Side-chain edits in a nanobody against ribosomal protein bS16

Our target is bS16, a protein of the bacterial small ribosomal subunit. The site is a stretch of strands bearing charged and hydrophobic side chains, flanked by loops and helices.

Target sequence: MPTRIRLRRTGRKGQGYFRIVVADQEMARDGRVVATLGHYDPRAKPAVIDVDADKARAWLSQGARPTDTVRSLLRQAGVLKGGAGGPAAPAASPAPPPE

Starting nanobody: QWQLVESGGGLVQAGGSLRLSCTASGRSISNFLMGWYRQTAGNEREWVAFIYATGGANYADSVKGRFTISRDNAKNTVYLQMNSLKPEDTAVYYCARLGWSEDTDRPEYYWGQGTPVTVSS

Backbone model:
């Protein structure tokens, strides 16, 4: 089954906190959350990326496909190889899909 | 329950070195982001360094090349090796586990009690 690793917004209105989740895209609507891999707080100084590396690698090895944003986060956290040695993770993939 | 206990602070002359330790109890740190922050009187806590579960590290510009964060997961401990200390490094240093609350679905950061570091000229 195709699955995606994506951000899921959390917190109250106007707060930009996220979970990093695995969702089953074969479901008809918004995809069901199958697993939670971590969280992302872009408002922290600096931004906090906390991901369960072993769990994330397990899902990746089974074909879960991260969105471009998640791929960047996973590189910054050292889960994916080939991350930038410099200050920022690049957007390496094609333009993001429409909402 | 998380408990973070910092140690290793003290008084040191400029140019000297200290090694701070932060031992976690109640939960393993093996798969979690850990950090060091510091605070001077009347100011907000300032980020110093992160260490990711993978072992990768990031540092504030003011400490790059002088401070090294490391982890020993077998001892459930995070370290901050501070070299070439300057008087402006004087602060209370806090270890942090940058966690998430399932109950509120928001970030929930745990802090230790802090360990004071004084660098004299």
């Amino acid at each position: 089954m195709p699955t995606r690793i994506r951000l899921r917004r959390t917190g109250r209105k106007g707060q930009g906190y996220f979970r990093i989740v695995v969702a089953d895209q074969e479901m008809a609507r918004d995809g069901r959350v199958v697993a939670t891999l971590g969280h992302y707080d872009p408002r922290a100084k600096p931004a906090v990326i906390d991901v369960d590396a072993d769990k994330a690698r397990a899902w990746l090895s089974q074909g879960a496909r991260p969105t471009d944003t998640v791929r960047s986060l996973l590189r910054q956290a050292g889960v994916l190889k080939g991350g930038a040695g410099g200050p920022a993770a690049p957007a390496a993939s094609p333009a993001p899909p429409p909402e | 329950q998380w408990q973070l206990v910092e140690s290793g602070g003290g008084l040191v002359q400029a140019g000297g070195s200290l090694r701070l330790s932060c031992t976690a109890s109640g939960r393993s740190i093996s798969n979690f982001l850990m950090g060091w922050y510091r605070q001077t009187a009347g100011n907000e806590r300032e980020w110093v360094a992160f260490i990711y579960a993978t072992g990768g590290a990031n540092y504030a510009d003011s400490v790059k090349g002088r401070f090294t964060i490391s982890r020993d997961n077998a001892k459930n401990t995070v370290y901050l090796q501070m070299n070439s200390l300057k008087p402006e490094d004087t602060a209370v240093y806090y270890c942090a586990r940058l966690g998430w609350s399932e109950d509120t679905d928001r970030p929930e950061y745990y802090w230790g009690q802090g360990t004071p570091v004084t660098v004299s000229s």

Every structure and binding outcome here comes from computation, with no experiment behind it. Numbering runs sequentially along each chain, and residues belong to the nanobody unless marked as the target's.

At the start, CDR3 lays W100 against target T10, Y17, R19 and H39, while Y109 hydrogen-bonds to target D41. In CDR2, F50 meets target P46, and Y52 and T54 meet target A77. L33 in CDR1 reaches target V48 and D50. We compare each variant with the reference, the best design so far.

1. With F50V, R106E and P107M, the nanobody is predicted to bind much more weakly. In the reference, F50 rests on target P46, and R106 and P107 on target Y17. Glutamate might relieve repulsion from target R12, but a ring and a rigid proline are lost too. No reliable pose emerges to separate these effects.

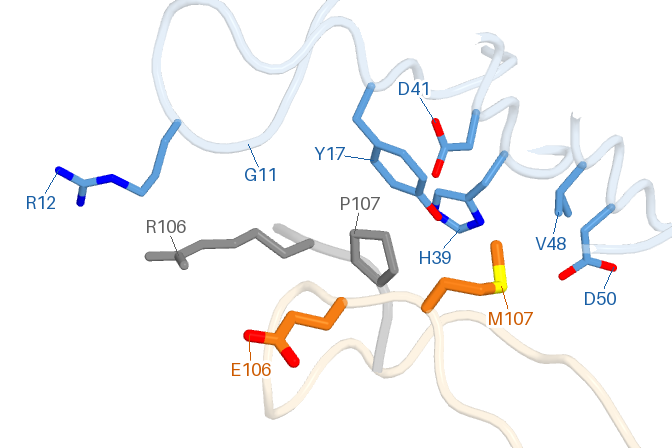
R106E and P107M near target R12, Y17 and D41, with old side chains gray, new ones orange and target residues blue. The close-ups each come from a single predicted structure, whose polar contacts are dashed; only those that persist from model to model count as bonds in the text.

2. N31S, Y52H and P107W give much weaker predicted binding. N31 only grazes the target, whereas Y52 lies against target A77 and P107 against target Y17 and D41. The variant cannot be placed confidently, though losing proline may again unsettle CDR3.

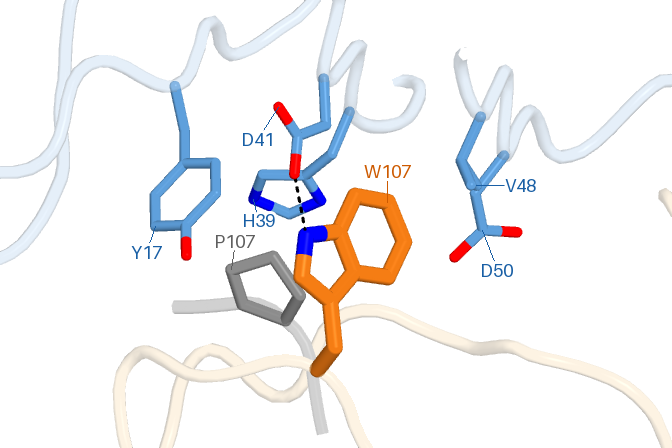
P107W beside target Y17, H39 and D41.

3. Pairing G99Y with W100L in CDR3 yields a variant predicted to bind more weakly. It adds bulk near target H39 and removes the ring system spanning target T10, Y17, R19 and H39. Either could matter, and the new contacts are uncertain.

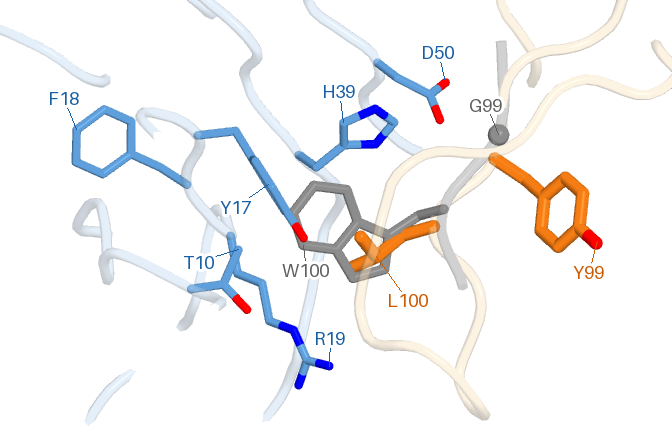
G99Y and W100L with target T10, Y17, R19 and H39.

4. The variant with L98M and W100F is predicted to bind more tightly. M98 still touches target V48 and adds a hydrogen bond from its backbone to target H39. F100 gives up target Y17 but keeps T10, R19 and H39, so a smaller ring seems sufficient. Elsewhere, N31 gains target D54 and N58 gains target G86. The edits share the credit, and both enter the reference.

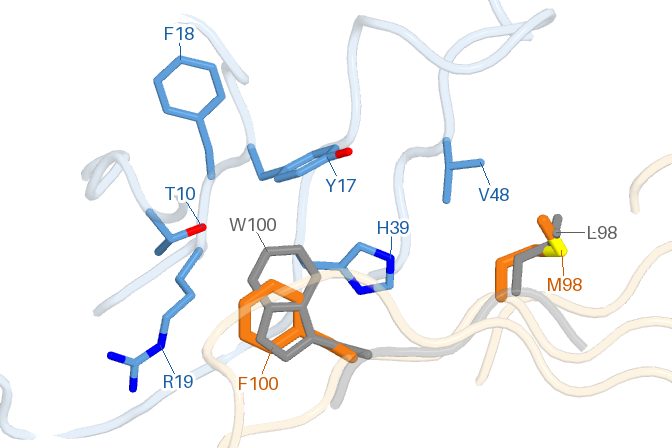
L98M and W100F among target T10, R19, H39 and V48.

5. Combine N31R, D105S and Y109L, and predicted binding is far weaker. All three original residues make hydrogen bonds: N31 to target D54, the D105 backbone to target T10, and Y109 to target D41. Leucine has no hydroxyl to offer, but without a dependable pose we cannot single it out.

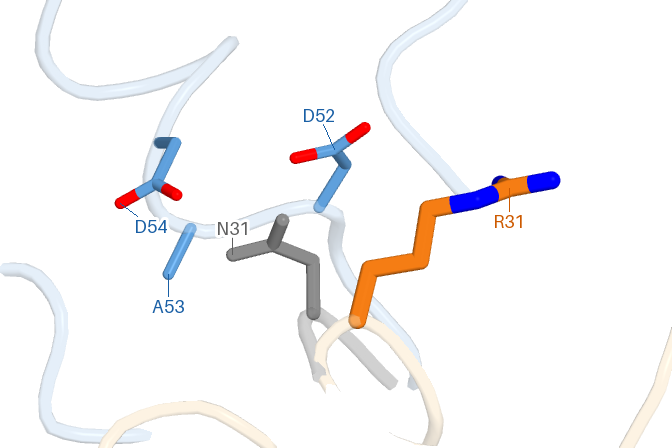
N31R near target D52, A53 and D54.

6. With Y52F and M98L, the design is expected to bind more weakly. F52 still meets target A77, but the pose shifts, and L98 only brushes target H39 and V48. N31 and N58 lose their contacts with target D54 and G86, so the cost may be spread across the interface.

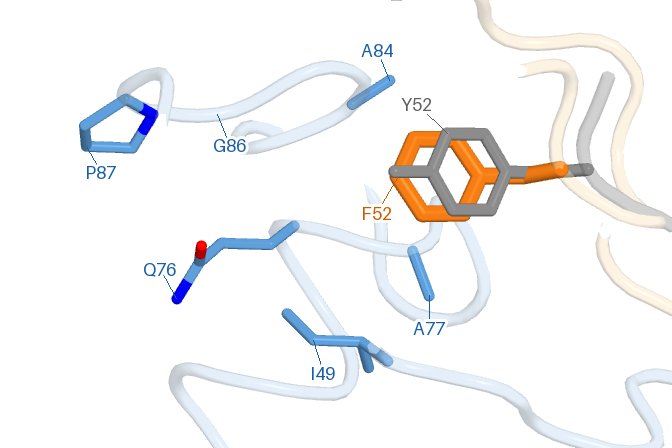
Y52F beside target I49, Q76 and A77.

7. Y52F alongside R106G is predicted to bind more weakly. F52 lies against target Q76 and A77, while glycine gives up the arginine's hydrogen bond to target Q15. The same N31 and N58 contacts disappear. That repetition suggests a role for the tyrosine hydroxyl, although Y52F is never tested alone.

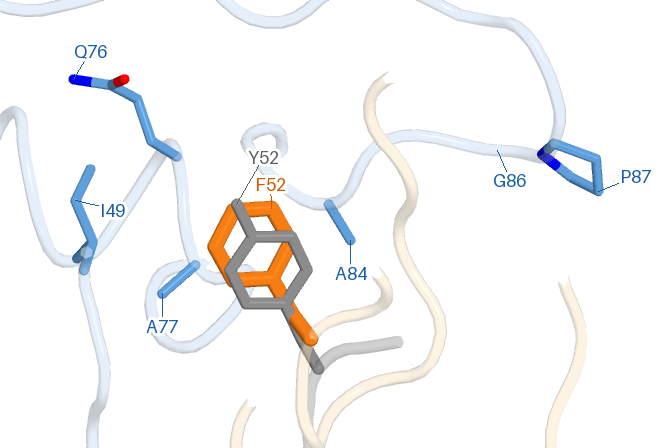
Y52F with target Q76, A77 and G86.

8. For D105E, R106V and Y109F, the prediction is much weaker binding. These CDR3 positions hydrogen-bond to target T10, Q15 and D41 in the reference. Valine and phenylalanine side chains cannot make such bonds, a plausible cost, though the variant's placement is unresolved.

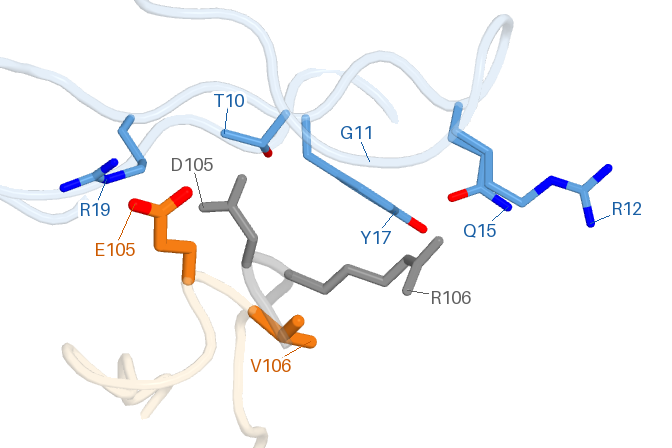
D105E and R106V overlaid on the reference pose, near target T10, Q15 and R19.

9. The combination F32Y, Y52F and T54S is predicted to bind far more weakly. F32 scarcely reaches target D50, and Y52 contacts target A77. T54 bonds to the backbone of target A77 and nestles against target G78 and V79. Serine lacks a methyl group that may support this fit, but no trustworthy pose confirms that.

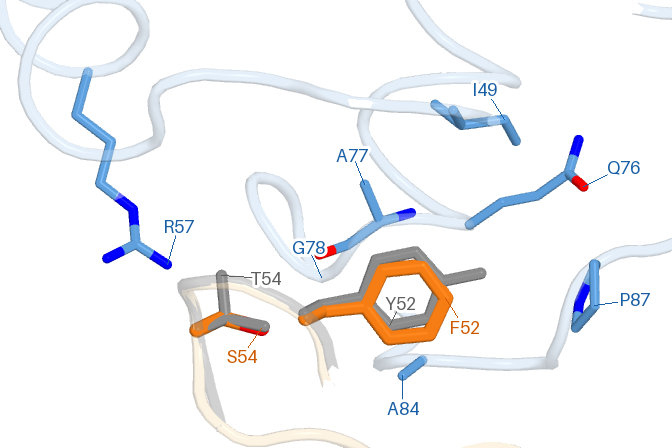
Y52F and T54S overlaid on the reference pose, beside target A77 and G78.

10. L33I, Y52I and A57V sharply weaken predicted binding. L33 normally bonds through its backbone to target D50, Y52 meets target A77, and A57 has no lasting partner. All three replacements branch close to the backbone, which might strain the loops, but their contacts remain unknown.

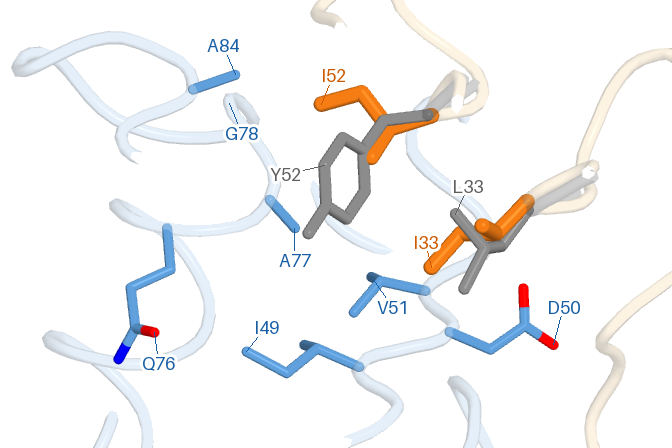
L33I and Y52I overlaid on the reference pose, near target D50 and A77.

11. With A53S alone, the nanobody is predicted to bind more tightly. This CDR2 alanine only skims target V51 and A53, whereas serine hydrogen-bonds to the backbone of both. That apparently outweighs losses elsewhere, including a salt bridge from R97 to target D50. S53 joins the reference.

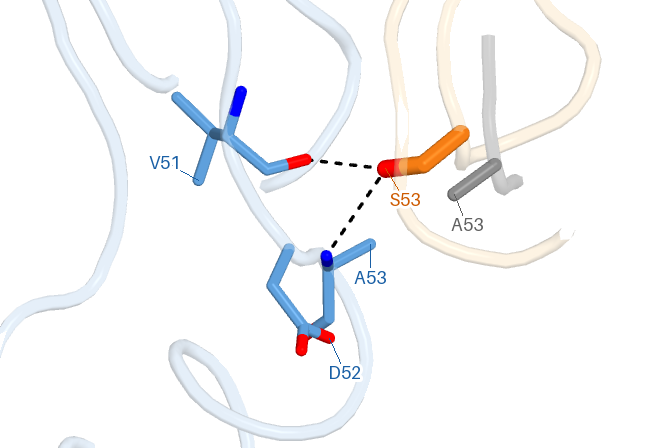
Nanobody edit A53S beside target V51, D52 and A53.

12. Together, F32Y, G56S and M98L give tighter predicted binding. Y32 loses a faint contact with target D50, S56 newly brushes target Q76 through G78, and L98 meets target V48 as methionine did. Y52 gains target Q76, but these modest changes do not clearly explain the result. All three edits are carried forward, and comparison with variant 6 suggests that context matters at position 98.

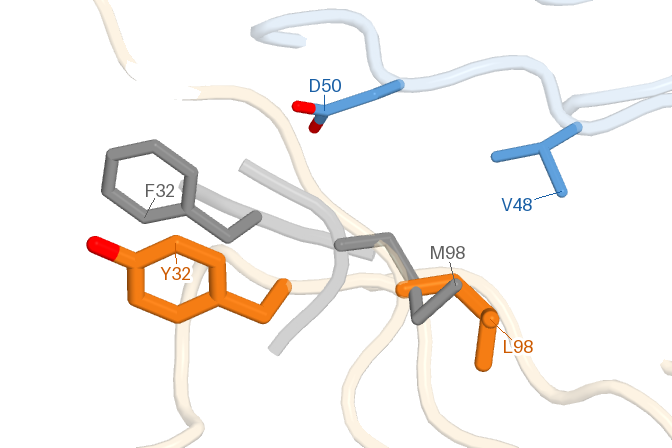
M98L and F32Y with target V48 and D50.

13. A variant carrying N58W and F100Y is predicted to bind much more weakly. In the current reference, N58 bonds to the backbone of target G85, and F100 lies across target H39, Y40, D41 and D50. Now the pose moves: W58 meets target Q76, while Y100 bonds to target T10 and touches target R19 and H39. D105 loses those last two partners, perhaps displaced by the tyrosine.

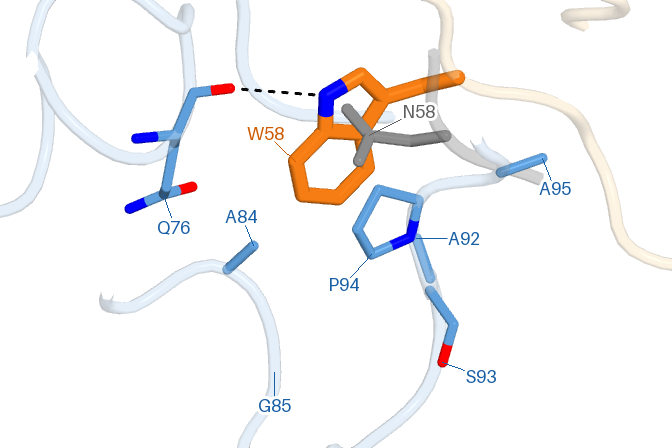
N58W near target Q76, A84 and G85.

14. With S56N and F100N, we again see far weaker predicted binding. N56 turns a glancing contact into a hydrogen bond to the backbone of target Q76. However, N100 hardly reaches target H39 and D50, and D105 loses contacts too. The missing ring is the likelier cause.

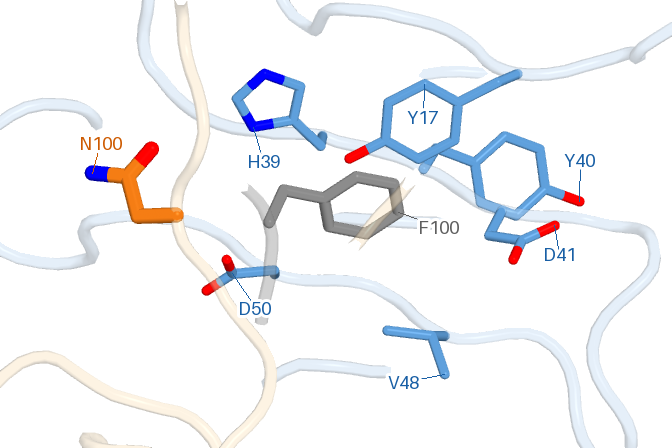
F100N among target H39, Y40, D41 and D50.

15. S53N plus Y109F is predicted to bind more weakly. Position 53 touches the target only lightly, both in this reference and after the edit. F109 keeps target V48 but loses the hydrogen bond to target D41, which points to the hydroxyl as useful.

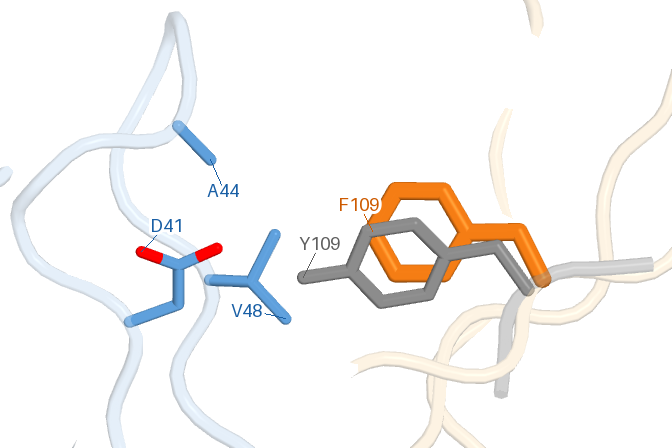
Y109F beside target D41, A44 and V48.

16. L33H by itself makes predicted binding much weaker. Leucine sits loosely by target V48 and I49, while histidine hydrogen-bonds to target D50. Yet the pose shifts, parting F50 from target P46 and Y109 from target D41. The new bond seems to come at the expense of the wider fit.

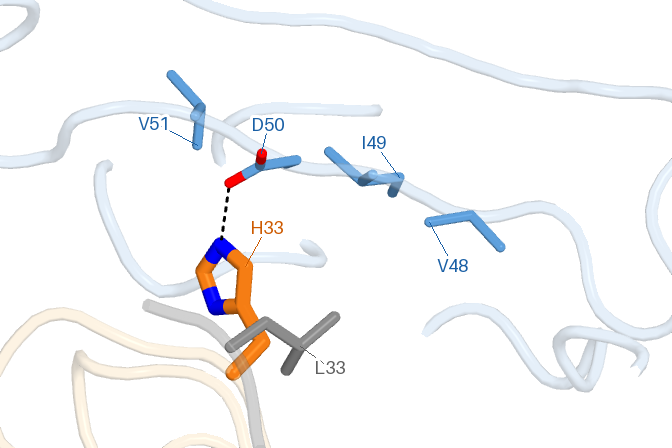
L33H near target V48, I49 and D50.

17. With T54V and D105S, the design is predicted to bind more weakly. Valine keeps target G78 but cannot make threonine's hydrogen bond to the backbone of target A77. S105 retains most of the aspartate's contacts, including the bond to target H39, while F100 loses its backbone bond to target D50. The two lost bonds plausibly explain the decline.

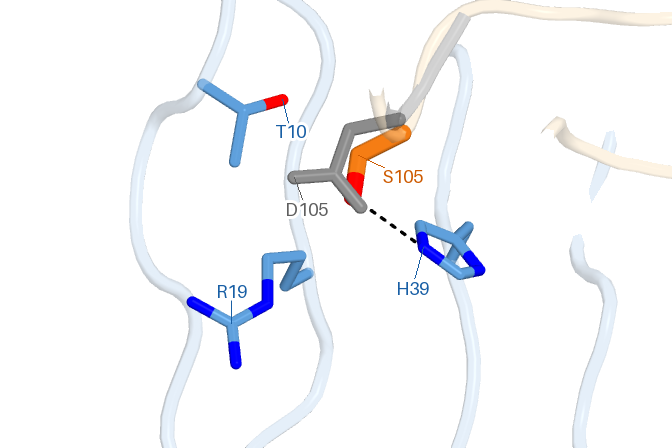
D105S with target T10, R19 and H39.

The best design overall is variant 12, which differs from the start by F32Y, A53S, G56S and W100F. It is predicted to bind much more tightly than the start, with moderate confidence in its modelled interface.

Final sequence: QWQLVESGGGLVQAGGSLRLSCTASGRSISNYLMGWYRQTAGNEREWVAFIYSTGSANYADSVKGRFTISRDNAKNTVYLQMNSLKPEDTAVYYCARLGFSEDTDRPEYYWGQGTPVTVSS

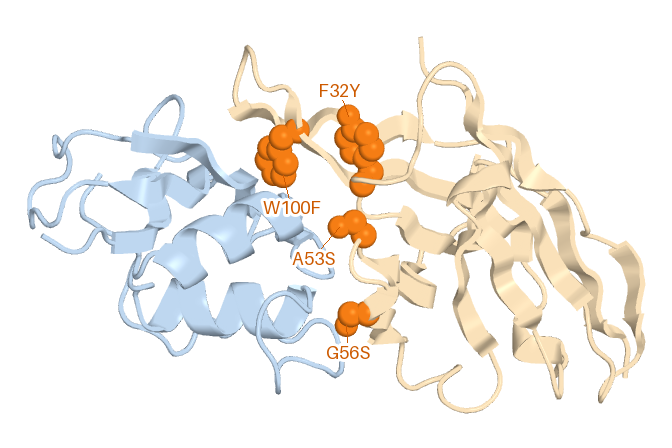
The final complex, with the target pale blue, the nanobody pale orange and side chains that differ from the start as orange spheres.

So what does bS16 want from a binder? Along its strands, the predictions favor phenylalanine at 100 over target H39 through D41, a polar side chain at 105 beside target H39, and tyrosine at 109 bonding to target D41. Leucine or methionine at 98 can cover target V48.

Around that center, they favor aromatic W47 and F50 on target P46, Y52 on target A77, and R106 and P107 by target Y17. Small polar residues at 53, 54 and 58 suit the target's exposed backbone, with serine at 53 the only gain shown in isolation.

The predictions argue against histidine at 33. Less certainly, because the edits come in groups, they also disfavor removing the ring at 100, replacing the proline at 107, or stripping the hydroxyls from 52, 54 and 109.